# Side-chain replacements in a minibinder against ribosomal protein uS17c

The target was the small ribosomal subunit protein uS17c from Fungi incertae sedis.

Target sequence: MARQNFIGMVISTAMQKTVKVKVARQFIHPKVLKTIKTHKNFFAHDEKESCSIGDVVRIEACRPLSKMKSFTVAEIIRLVNSYHNNYFRSKF

Starting binder sequence: SDYERDQRLIERPAVRADRAIDRVEDAFERGELSKRQAIRAARRVEGRAMRSFRRLARGVRLPRDRAQVRRMAPNFAWFVNITIKQIAQ

All structures and binding effects described here were predicted by computation rather than measured in the laboratory.

## Contacts around target Lys22, Ala24 and Val80

The first mutant carried D22S in helix 1 of the binder, where Asp22 had formed a salt bridge with target Lys22. Owing to this replacement, the complex was predicted to strengthen, and the mutant became the parent sequence. Ser22 hydrogen-bonded to the same lysine, suggesting that a small, neutral polar group was sufficient there.

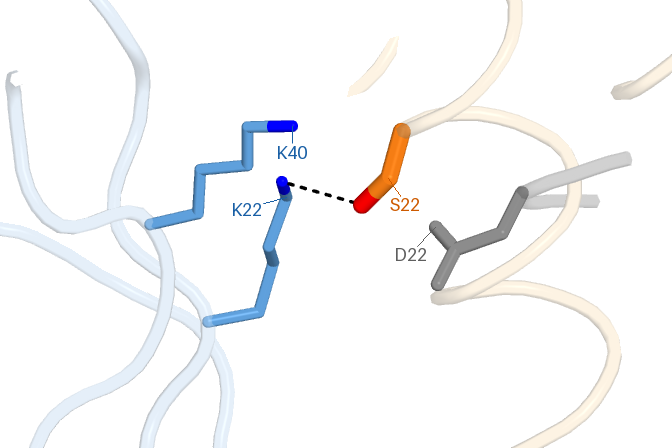
D22S beside target Lys22 and Lys40, with the old side chain in gray, the new one in orange and target residues in blue. Each close-up shows one of several predicted models, with close polar atoms joined by dashes; the discussion ignores those that don't recur across predictions.

A67E + I82E altered helix 3, where Ala67 had grazed target Val80 and Ile82 had rested against target Ala24. With both swapped in, the design ended up a stronger predicted binder and became the parent sequence. Glu67 lay at the edge of target Val80 and Ser82, while Glu82 only brushed Ala24. These sparse contacts did not explain the gain, and neither replacement could be credited alone.

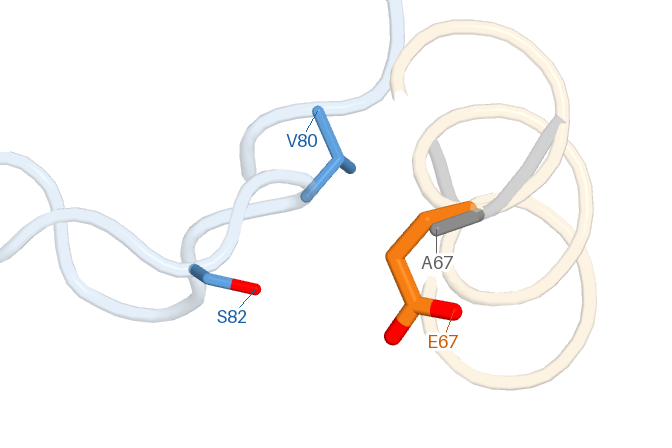
A67E with target Val80 and Ser82.

D18Y replaced an aspartate that lay against target Ile11 and Lys22, paired with the lysine's charge and hydrogen-bonded to target Asn41. Carrying it, the modelled complex appeared less stable than that of the parent sequence, and Asp18 was retained. Tyr18 contacted all three residues and kept the hydrogen bond, but not the salt bridge. Either the bulky ring or the lost charge could have been responsible.

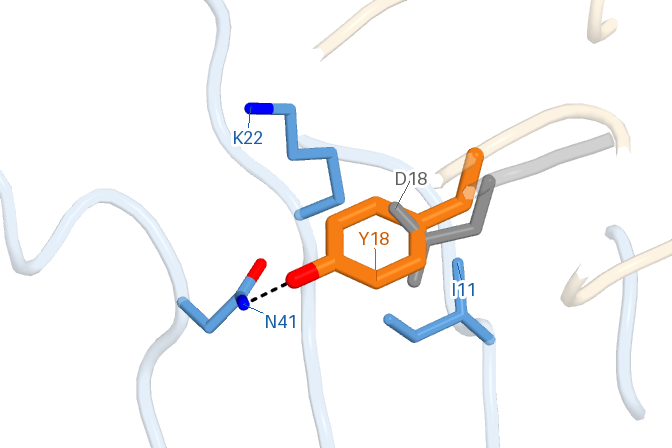
D18Y among target Ile11, Lys22 and Asn41.

Q86D changed a helix 3 glutamine in marginal contact with target Ala24 and Arg25. The complex was predicted to hold as before, and the replacement was not kept. Asp86 grazed only Ala24, consistent with a peripheral position.

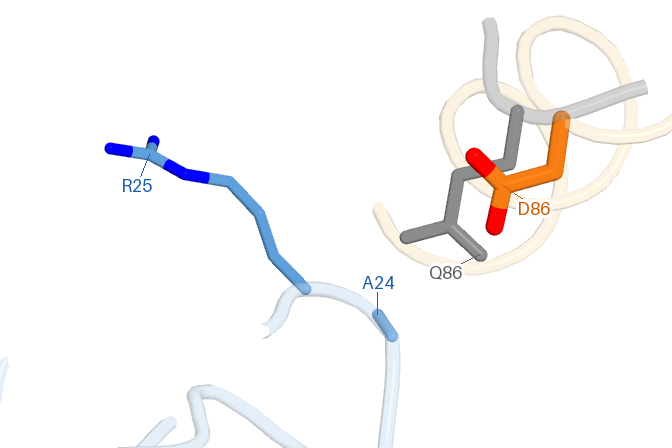
Q86D near target Ala24 and Arg25.

## Helices 1 and 3, from target Ile53 to Lys22

In E11V + M72Y, the original Glu11 had hydrogen-bonded to target Ser12 and leaned on Ile53, while binder Met72 had skimmed target Met9, Ile53, Gly54 and Val80. The mutant ended up with predicted binding like that of the parent sequence and was set aside. Tyr72 settled against Met9, Ile53 and Gly54, whereas Val11 lost the hydrogen bond and scarcely reached Ile53. A gain on one helix may have offset a loss on the other.

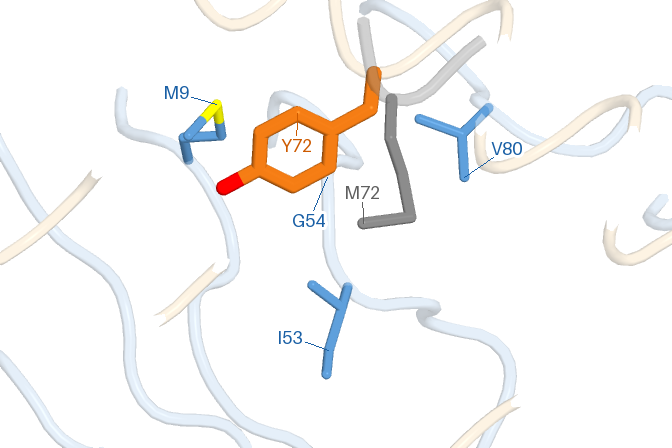
M72Y with target Met9, Ile53, Gly54 and Val80.

R71F + F79D replaced an arginine resting on target Val80 and a phenylalanine covering target Lys22, Val23 and Ala24. With this pair, the computed complex appeared far less stable, and the parent sequence stood. The binder adopted a different pose, with Phe71 against target His29, Val32 and Ile36, and Asp79 loosely beside target Thr38, His39 and Lys40. The cost of burying a carboxylate in place of a phenyl ring was a plausible cause, although the two replacements were not separated.

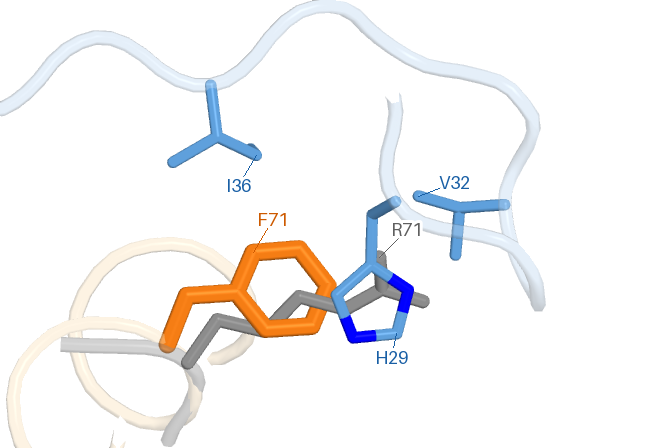
R71F with target His29, Val32 and Ile36, the old binder superimposed on the new pose.

Y3E affected a tyrosine near the binder's amino terminus that had no persistent target contact. Predicted binding remained about the same, and Tyr3 stayed. Glu3 likewise found no steady partner, which probably accounted for the indifference.

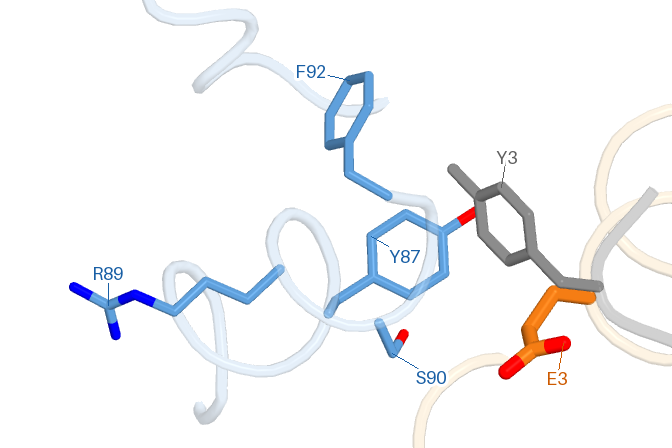
Y3E with target Tyr87, Arg89, Ser90 and Phe92.

S22D restored the starting aspartate in place of the serine hydrogen-bonded to target Lys22. After the swap, the mutant was expected to bind much like the parent sequence, which kept Ser22. Asp22 recovered its salt bridge and also lay against target Lys40. The earlier advantage of serine therefore seemed uncertain or dependent on the surrounding sequence.

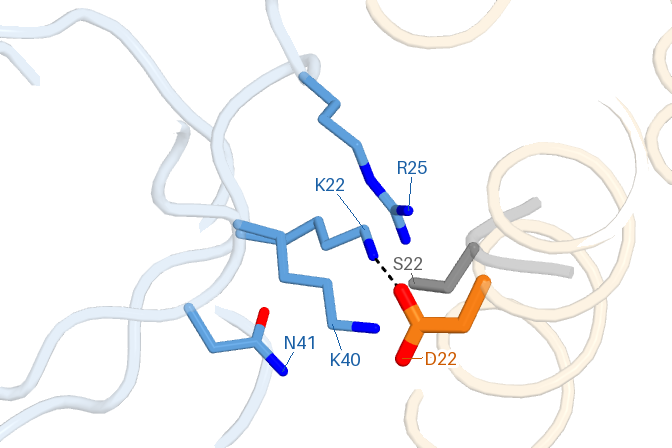
S22D with target Lys22, Arg25, Lys40 and Asn41.

D18T replaced the aspartate that engaged target Ile11, Lys22 and Asn41. Carrying threonine, the modelled complex appeared as stable as before, and the parent sequence was unchanged. Thr18 still fitted against Ile11 and Lys22, without the salt bridge or hydrogen bond. This suggested that tyrosine had been penalized more for its size than for its lack of charge.

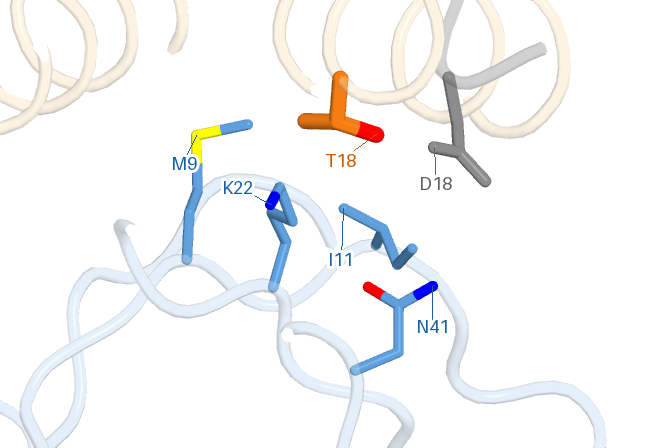
D18T with target Met9, Ile11, Lys22 and Asn41.

## The surface around target Met9, Ala24 and Arg78

A14M + E82Y enlarged two lightly engaged binder residues, Ala14 near target Ile11 and Ile53, and Glu82 near target Ala24. The predicted strength of the complex hardly changed, and neither replacement was adopted. Met14 made firm contact with target Met9, Ile11 and Ile53, as did Tyr82 with Ala24. The contacts did not reveal why this extra packing brought no benefit.

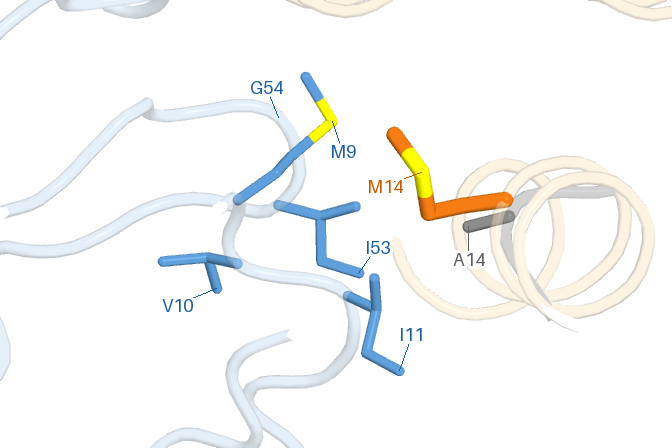
A14M with target Met9, Val10, Ile11, Ile53 and Gly54.

Q68V + F76L removed a glutamine that hydrogen-bonded to the backbone of target Ile53 and touched Val80, together with a phenylalanine seated on target Met9. With these swapped in, the design ended up a far weaker predicted binder and was discarded. Val68 contacted target Val80 and Asn81, but its side chain could not form the hydrogen bond, and Leu76 hardly reached Met9. Either loss, or both, could have caused the decline.

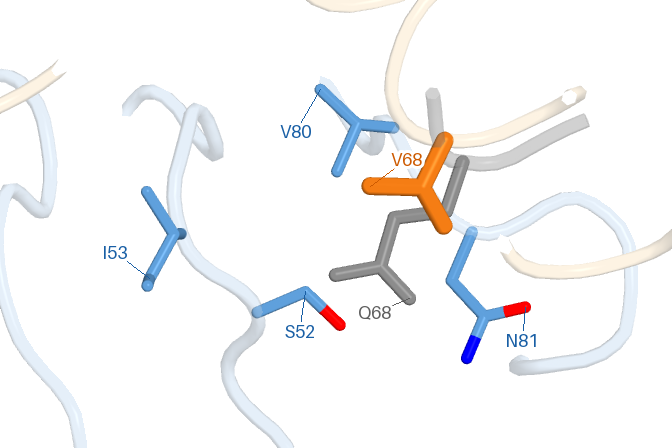
Q68V with target Ser52, Ile53, Val80 and Asn81.

R71I shortened the side chain that rested on target Val80. The computed complex appeared about as stable as that of the parent sequence, and Arg71 was retained. Ile71 had no lasting target contact, and the pose shifted, with binder Gln68 exchanging its packing against target Val80 for Ser52. Arginine thus seemed dispensable, which pointed toward F79D in the earlier double mutant without excluding harm from Phe71.

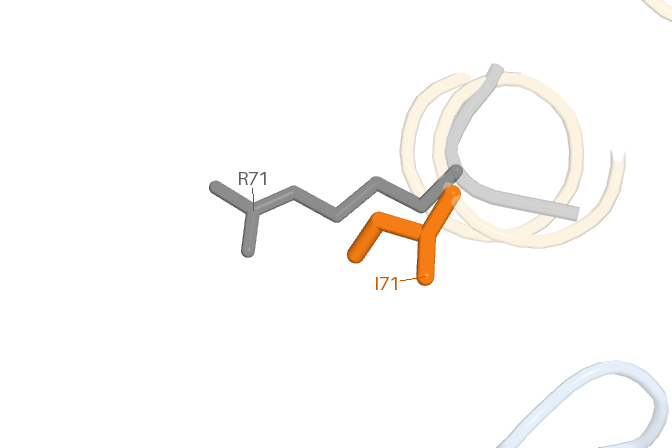
R71I, with the old binder superimposed on the new pose and no target residue near enough to draw.

E82Q neutralized the glutamate at the fringe of target Ala24. The complex was predicted to stay much as it was, and Glu82 remained. Gln82 made the same faint contact, so a negative charge was probably unnecessary there.

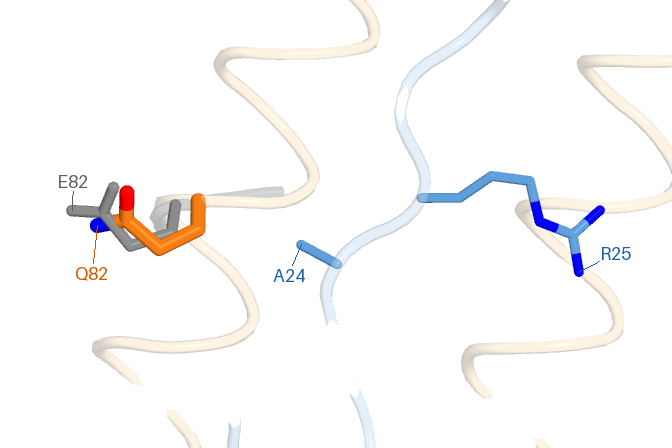
E82Q near target Ala24 and Arg25.

P74D + F76W replaced a proline that brushed target Arg78 and the phenylalanine on target Met9. This mutant ended up matching the parent sequence in predicted binding and was not carried forward. Asp74 stayed only loosely associated with Arg78, while Trp76 preserved the packing against Met9. Aromatic rings often associate favorably with methionine, and both rings tried here kept a contact that had loosened in the leucine-containing mutant.

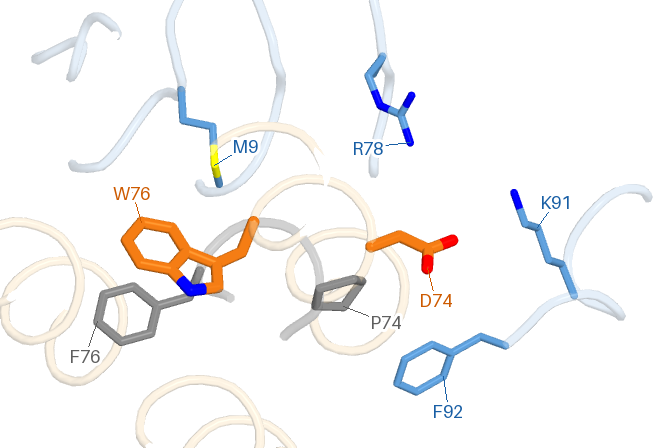
P74D + F76W with target Met9, Arg78, Lys91 and Phe92.

P63A changed a helix 3 proline with no steady partner on the target. Carrying alanine, the modelled complex appeared equally stable, and Pro63 was kept. Ala63 also lacked a steady contact, so the position probably contributed little to recognition.

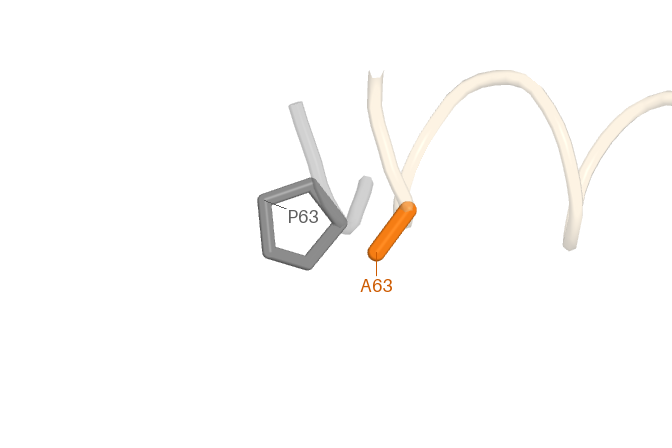
P63A, with no target residue near enough to draw.

## The target segment from Lys22 to Phe27

F79L replaced the ring that covered target Lys22, Val23 and Ala24. Owing to this replacement, the complex was predicted to strengthen, and the mutant became the parent sequence. Leu79 lay against Lys22 and Ala24; elsewhere, binder Met72 gained packing against target Gly54 and binder Asp18 lost its salt bridge. A smaller side chain that remained hydrophobic may have let helix 3 seat more comfortably.

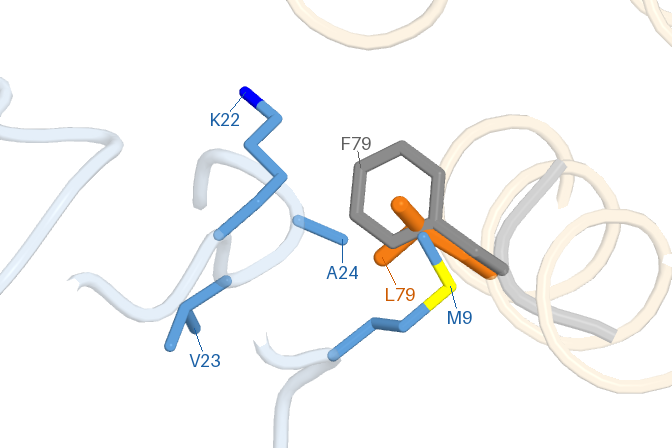
F79L with target Met9, Lys22, Val23 and Ala24.

Q7W + L79R altered that leucine, which contacted target Lys22 and Ala24, and a glutamine that grazed target Ile53. With both swapped in, predicted binding ended up far weaker, and the mutant was rejected. The binder could not be placed reliably, so no new contacts could be assigned. A charge at position 79, here a positive one near target Lys22, was again a likely cause, although Trp7 might have contributed.

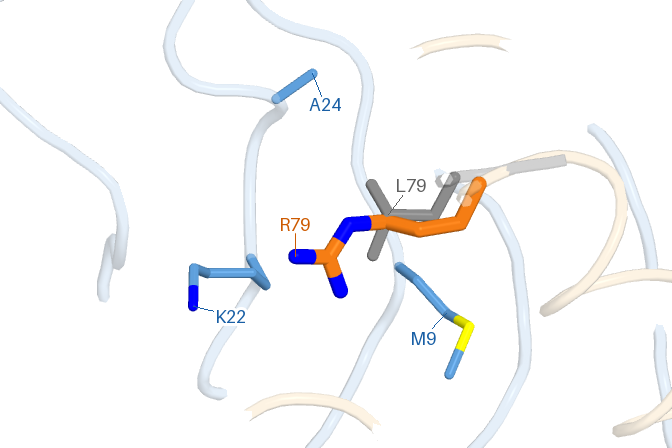
L79R with target Met9, Lys22 and Ala24.

E25L removed a glutamate that formed a salt bridge with target Lys22, hydrogen-bonded to the backbone of target Arg25, and lay against Arg25 and Phe27. Carrying leucine, the computed complex appeared less stable than that of the parent sequence, so Glu25 stayed. The pose shifted, Leu25 met target His39 instead, and binder Asp26 and Glu29 lost their salt bridges to Arg25. Binder Phe28 also lost its packing against target Phe27, suggesting that the glutamate had helped hold this part of helix 1 in register.

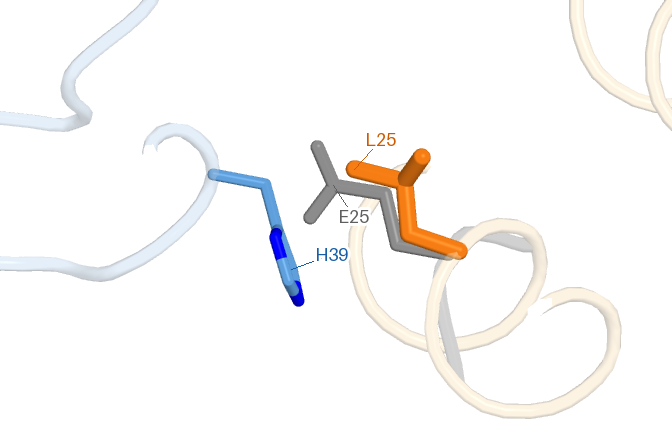
E25L with target His39, the old binder superimposed on the new pose.

## The interface as a whole

The best design carried D22S + A67E + F79L + I82E. It was predicted to bind far better than the starting sequence, with a confidently modelled interface.

Final binder sequence: SDYERDQRLIERPAVRADRAISRVEDAFERGELSKRQAIRAARRVEGRAMRSFRRLARGVRLPRDREQVRRMAPNFAWLVNETIKQIAQ

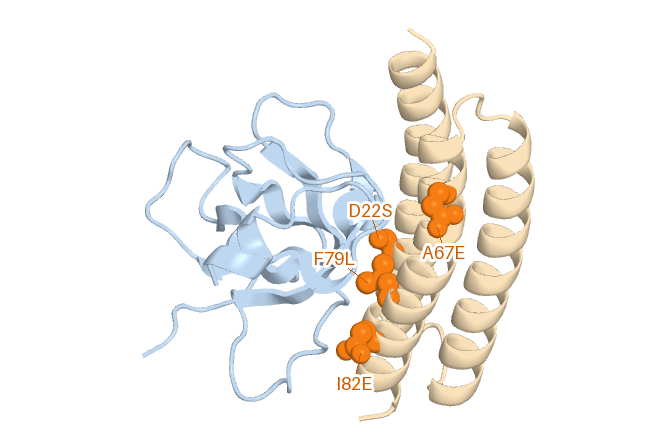
The final complex, with the target in pale blue, the binder in pale orange and side chains differing from the start as orange spheres.

On helix 1, the predictions favored polar and acidic side chains facing the target's basic residues: Glu25 toward target Lys22, with Asp26 and Glu29 paired to target Arg25. Binder position 18 suited a compact residue such as aspartate or threonine, and position 22 accepted serine at least as well as aspartate.

On helix 3, they favored a hydrophobic residue at position 79, with leucine ahead of phenylalanine. Paired replacements also supported Gln68 at the backbone of target Ile53, an aromatic residue at position 76 over target Met9, and Glu67 with Glu82, although the latter's charge was dispensable. Binder Asn75 hydrogen-bonded to target Gly54 and Arg78, and binder Trp78 covered target Ile7, Gly8 and Val56, but neither was varied. The predictions argued against a bulky ring at binder position 18, a nonpolar residue at 25, the joint loss of Gln68 and Phe76, and probably a charge of either sign at 79.